Reading a nanobody interface with a DUF6894 protein

The starting design is a nanobody (VHH) that lays its CDR3 loop across helix, strand and loop residues of the target, a DUF6894 domain-containing protein from Mesorhizobium.

Target: MPLYFFDFSDTGESYPDTVGTGLISFDAAKDEAVRALMEMAREMLPDGAYRELTFKVRDETGRQLVQVTIKFELQTN

Starting design: EVQLLESGGGEVQPGGSLRLSCAASGFPVDSYYMHWYRQAPGKQREWVSTIKTDGSTEYASSVKGRFTISRDNAKNTLYLQMSSLRAEDTAVYYCAKSYMVGGYPDPFLYWGQGTLVTVKP

Backbone model:
Amino acid sequence: MPLYFFDFSDTGESYPDTVGTGLISFDAAKDEAVRALMEMAREMLPDGAYRELTFKVRDETGRQLVQVTIKFELQTN
Amino acid sequence: EVQLLESGGGEVQPGGSLRLSCAASGFPVDSYYMHWYRQAPGKQREWVSTIKTDGSTEYASSVKGRFTISRDNAKNTLYLQMSSLRAEDTAVYYCAKSYMVGGYPDPFLYWGQGTLVTVKP
């Protein structure tokens, strides 16, 4: 199986993936990043007026393939 | 919907044994790293044990040789067999799941509700 790396960030704090996960395709890796990020957002948000959760998916060569971001922003007028 | 329901907690004498269960729903327990954590009163939640997708296990040094993590894939259930219990093992025990298939990201987990284990003095 191809190996994919899921670098996470939380409002400027970085959590690089040094392990990797074997998935059957890029589409599977993209779908997993989206699914997991939505689950994390449901559990973590809202928290304050601003939070930004991101997965950056890399392949084995280190090339970034896709970025998935969920941004929560509360603005009072 | 992911749910983790811990059970099996209770009161036990020093040196005794308990088996904790974590019934999982919404995902297969063998597709994710699964964990046990515990939180004693007034302390931070601490890692106890992990079972990885390949079935390999890891333990905190304070419980190694006394606790055994396992799973039953047919029942979709995670277990913690605790033996030689001590007063310092008194805590709420939590089942936890990684968000990604496999074990990443480590610092973010989906938590169960917890089950209380009390080791009488």

Numbering runs sequentially along each chain and follows no antibody scheme. On the target's helical surface, binder K97 forms a salt bridge with E39 while lying near the like charge of R35. Binder framework residue V2 also touches E39, and binder Y99 and Y110 reach target E43. Binder M100, P105 and F108 cover a largely hydrophobic patch that includes target F6, F8, M40 and F55, while binder Y104 follows the target from Y15 to D17.

Structures and outcomes alike come from computation, with no assay behind them. Each mutant is made from the best design so far, called the baseline, and compared with it. All edits are to the binder and lie in CDR3 unless noted.

What does Y99L do?

Prediction: It ranks worse. Y99 rests against target E39, M40 and E43, and its backbone hydrogen-bonds to R35. Leucine may cover this partly charged surface less well than a polar ring does, but the mutant has no reliable pose in which to check that.

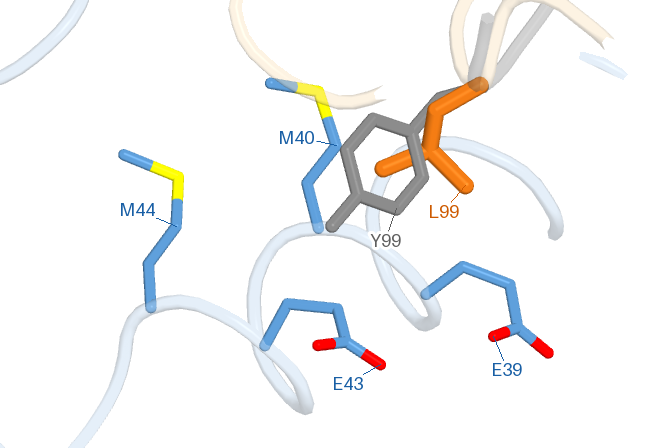
Y99L is shown with the old side chain in gray, the new one in orange and target E39, M40, E43 and M44 in blue. Dashes in these pictures mark polar contacts in a single prediction; the text follows the consensus of the predictions, so the two can differ.

How does Y99F+V101R fare?

Prediction: The pair is a predicted loss. Phenylalanine keeps the ring at 99 but drops its hydroxyl. Arginine replaces a valine that touches target E32 and hydrogen-bonds to it through the backbone. The new charge looks complementary, but the complex is uncertain and neither edit can be blamed alone.

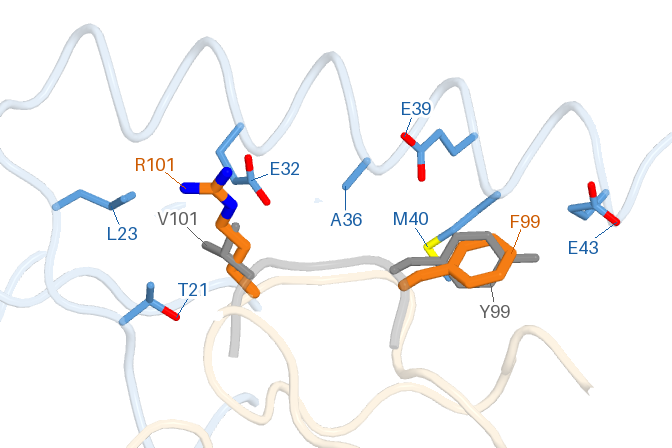
Y99F+V101R appears beside target T21, E32, E39, M40 and E43.

What follows from K97N+Y99I?

Prediction: The modelled interface deteriorates. Neutral asparagine cannot keep the salt bridge to target E39, and isoleucine removes the ring lying over E39, M40 and E43. Either could outweigh relief from the repulsion near target R35, though the new contacts are unresolved.

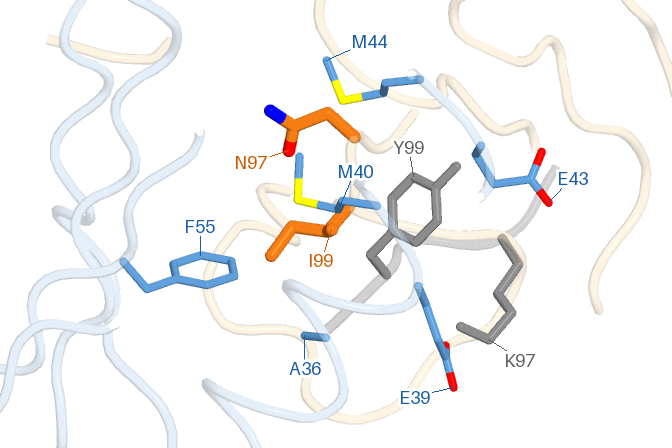
K97N+Y99I is drawn with target A36, E39, M40 and E43.

And Y99R+Y104H?

Prediction: This mutant ranks worse. Y104 touches target F6, Y15, P16 and D17 and hydrogen-bonds to the backbone of Y15 and P16, which a shorter histidine may not reach. Arginine at 99 could in principle pair with target E39 or E43, but no dependable pose shows it doing so.

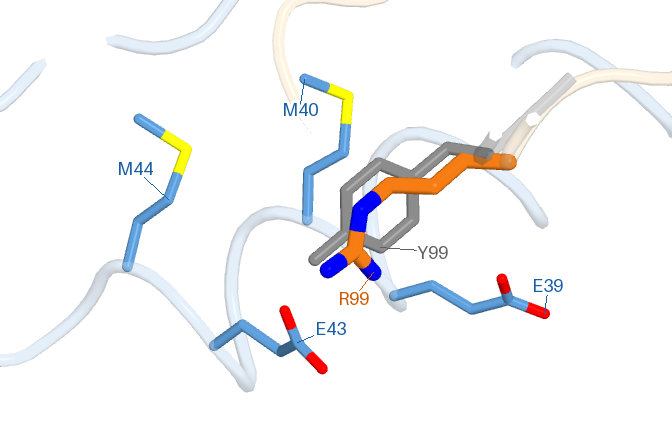
Y99R is shown near target E39, M40, E43 and M44.

What happens with M100K+Y110D?

Prediction: These edits are predicted to diminish binding. M100 nestles among target F6, E32, A36 and F55, where burying a lysine is probably costly. Aspartate at 110 puts a negative charge where tyrosine leaned on target E43. Both explanations are inferred from the baseline, since the mutant's placement is uncertain.

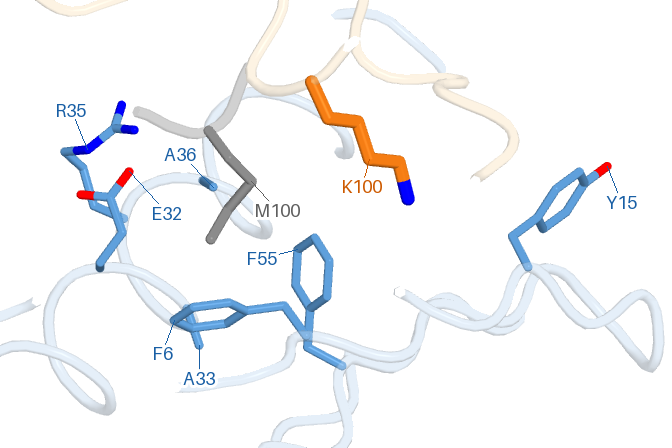
M100K is laid onto the earlier design's pose, among target F6, E32, A36 and F55.

Where does Y99H+Y104N rank?

Prediction: It ranks better and becomes the baseline. H99 keeps the tyrosine's contacts and adds a hydrogen bond to target E39. N104 gives up target Y15 and P16, stays against F6 and D17, and hydrogen-bonds to T21. Binder P107 also gains contact with target F8. The new polar pairings may help, but the two edits cannot be separated.

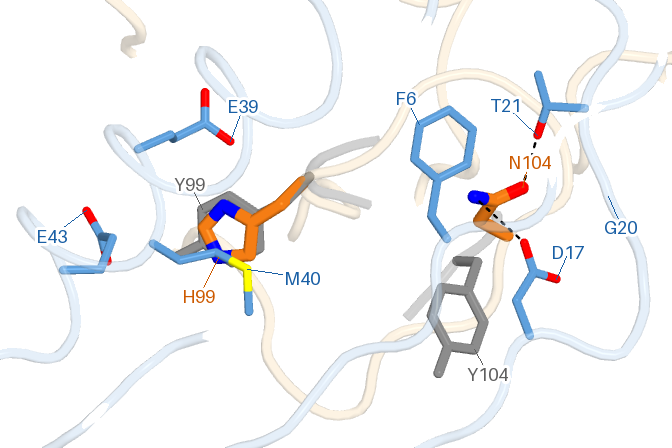
Y99H+Y104N appears with target F6, D17, T21, E39, M40 and E43.

What is the effect of H99Y+N104F?

Prediction: The predicted loss is large. The edits remove the histidine that bonded to target E39 and the asparagine that bonded to T21. The mutant differs from the starting design only by the hydroxyl at 104, so a large ring with no polar group may suit that spot poorly. Without a trustworthy pose, this stays tentative.

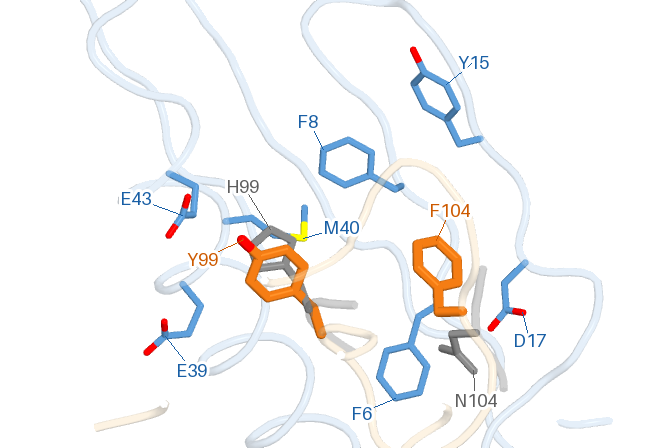
H99Y+N104F is drawn beside target F6, Y15, D17, E39 and E43.

How about Y32D+P105F?

Prediction: It ranks far worse. Binder Y32, in CDR1, lies against target R35 and hydrogen-bonds to it. Aspartate offers an opposite charge but no ring to lie against. P105 only grazes target D17, yet proline may hold CDR3 in shape. The mutant cannot be placed reliably, so either edit may be responsible.

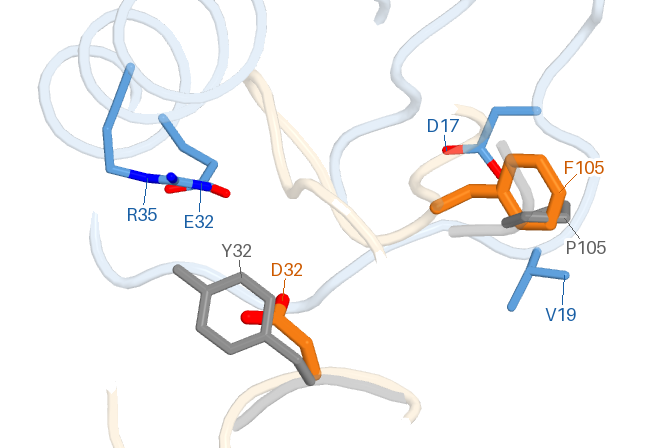
Y32D+P105F is overlaid on the earlier design's pose, with target D17, V19, E32 and R35.

What does V101I+Y110N do?

Prediction: The modelled interface deteriorates. Isoleucine adds a little bulk beside target E32, and asparagine replaces the ring resting on target E43. Losing that ring is a plausible cost, although the structure is too uncertain to confirm it.

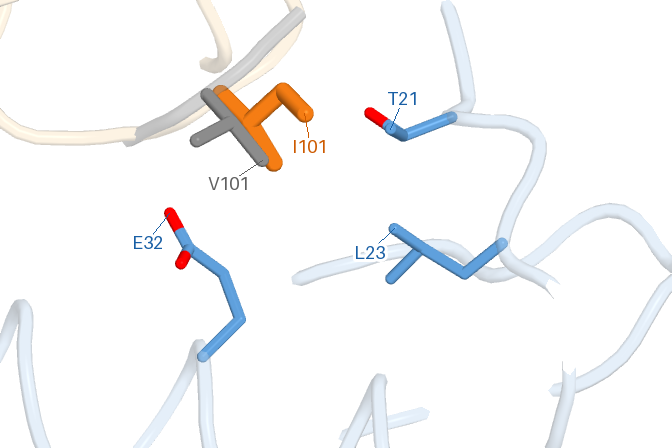
V101I is shown with target T21, L23 and E32.

How does V101Y+P107E compare?

Prediction: It ranks worse than the baseline. P107 sits against target F8 and Y15, aromatic neighbours that probably suit proline better than charged glutamate. Tyrosine also needs more room than valine beside target E32. No reliable pose distinguishes these effects.

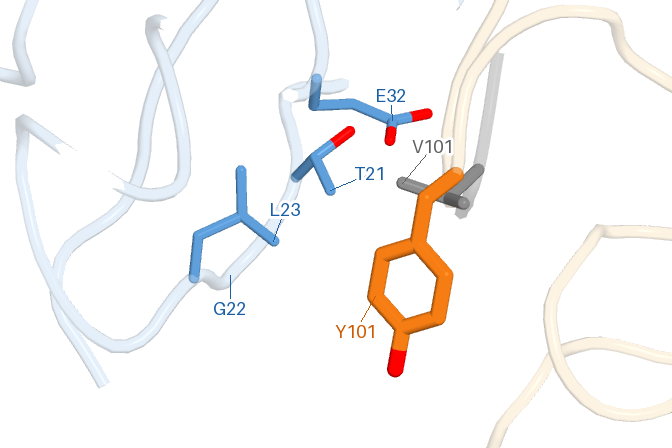
V101Y appears next to target T21, G22, L23 and E32.

What comes of N104S+D106L?

Prediction: The pair is predicted to boost binding and is carried forward. D106 has no lasting contact with the target, whereas L106 reaches target F8, M40 and F55. S104 loses the asparagine's contacts, including the bond to target T21. Elsewhere, binder Y110 gains target E39 and binder P107 leaves F8. Covering the hydrophobic patch is a likely benefit, though leucine is not tested alone.

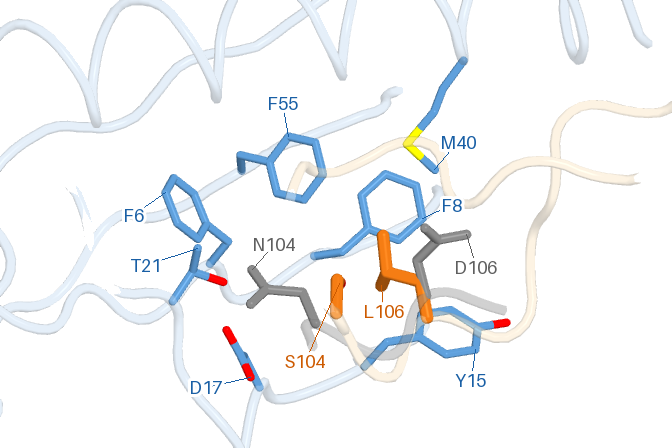
N104S+D106L is drawn with target F6, F8, D17, T21, M40 and F55.

And M100L by itself?

Prediction: The modelled interface improves, and L100 joins the baseline. Both side chains touch target F6, E32, A36 and F55, so the contacts do not explain the gain. The branched, less flexible leucine may simply fit more snugly.

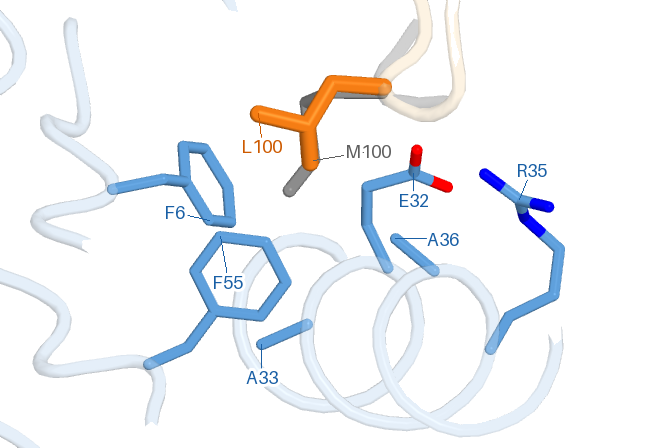
M100L is shown among target F6, E32, A36 and F55.

What happens with H99Y+V101R?

Prediction: This is a predicted gain, and both edits are kept. R101 retains the valine's contacts with target E32 and adds a salt bridge to it, plus a backbone hydrogen bond to T21. Y99 loses the histidine's hydrogen bond to target E39 but still covers E39 and M40. The contacts point toward arginine without isolating it. V101R also appears in the lower-ranked Y99F+V101R, so its value may depend on the surrounding sequence.

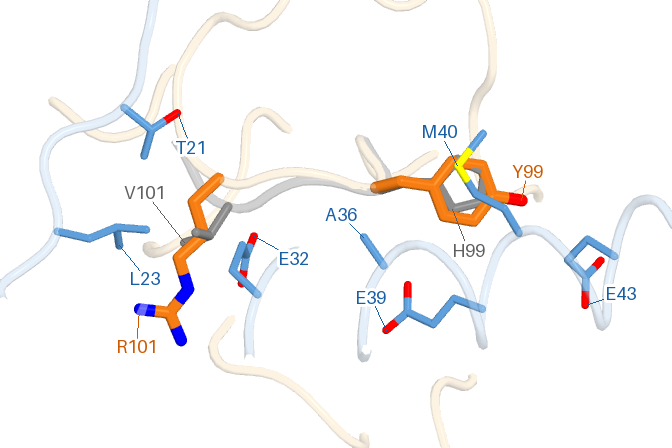
H99Y+V101R appears with target T21, E32, E39, M40 and E43.

What is the effect of D30S?

Prediction: The ranking is essentially unchanged, and the baseline keeps D30. Neither side chain at this CDR1 position holds a contact with the target, which probably explains why removing the charge matters so little.

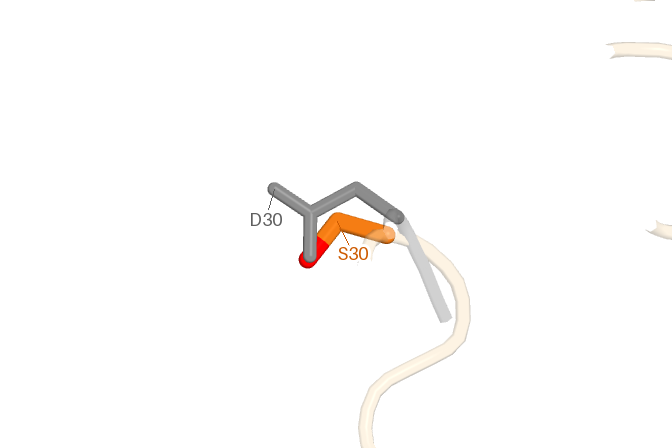
D30S is shown with no target residue close enough to draw.

How does Y32G fare?

Prediction: The modelled interface deteriorates sharply. Glycine loses both the packing and the hydrogen bond with target R35, and the binder shifts. Binder K97 moves away from R35 and, along with Y99, engages target E43, while L106 loses target F8 and F55. This single edit suggests that Y32 helps hold the nanobody where CDR3 can reach the hydrophobic patch.

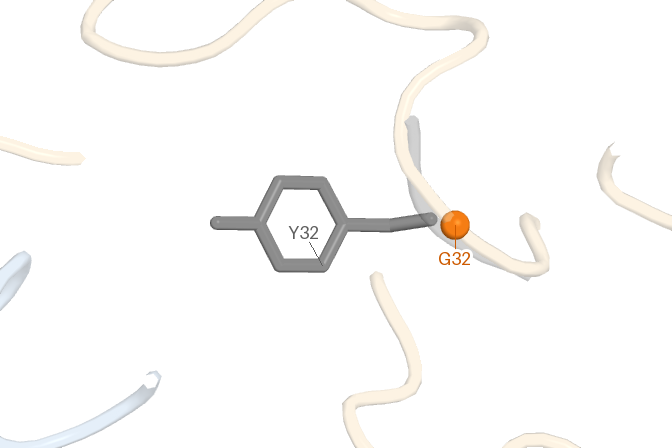
Y32G is shown with the old binder laid onto the new pose and no target residue near enough to draw.

Where does L100M+L106G rank?

Prediction: It ranks far worse. Methionine keeps the same neighbours at 100, although it reverses an earlier gain. In the baseline, L106 lies against target F8, Y15 and F55, whereas glycine only brushes Y15. Binder Y99 picks up target E43, apparently too little to compensate. Uncovering the aromatic patch probably adds to the cost of restoring methionine.

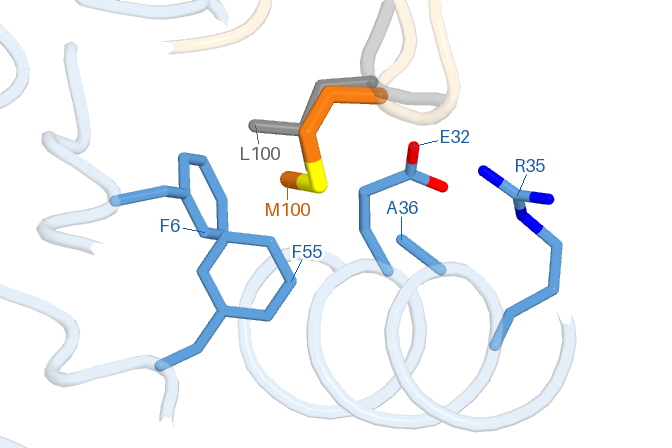
L100M is drawn among target F6, E32, R35, A36 and F55.

The best design of the series carries M100L+V101R+Y104S+D106L. It ranks far better than the starting design, and its interface is predicted with confidence.

Final design: EVQLLESGGGEVQPGGSLRLSCAASGFPVDSYYMHWYRQAPGKQREWVSTIKTDGSTEYASSVKGRFTISRDNAKNTLYLQMSSLRAEDTAVYYCAKSYLRGGSPLPFLYWGQGTLVTVKP

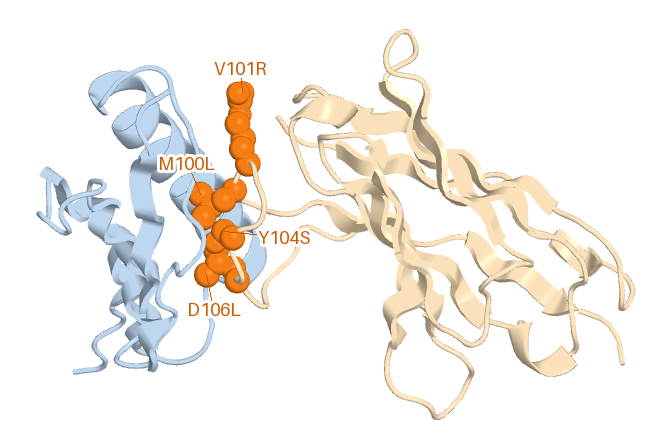
The whole final complex is shown with the target in pale blue, the binder in pale orange and the side chains that differ from the start as orange spheres.

For this target, the predictions favor a hydrophobic centre in CDR3. Binder L100 sits against target F6, A36 and F55, L106 against F8, Y15 and F55, and F108 against F8, Y15, M40 and M44. Around that centre they favor positive side chains facing the acidic helix, with binder R101 at target E32 and K97 at E39. Polar rings complete the rim: binder Y32 on target R35, tyrosine or histidine at 99 over E39 and M40, and Y110 on E43. Position 104 can be small and need not touch the target when L106 is present.

Single edits give the clearest advice: prefer leucine to methionine at binder position 100, and avoid glycine at 32 and leucine at 99. F108 is never varied, so its role rests on contacts alone. Paired edits argue more tentatively against charged side chains at 100, 106 or 107, glycine at 106, phenylalanine at 104 or 105, and small polar residues in place of K97 or Y110.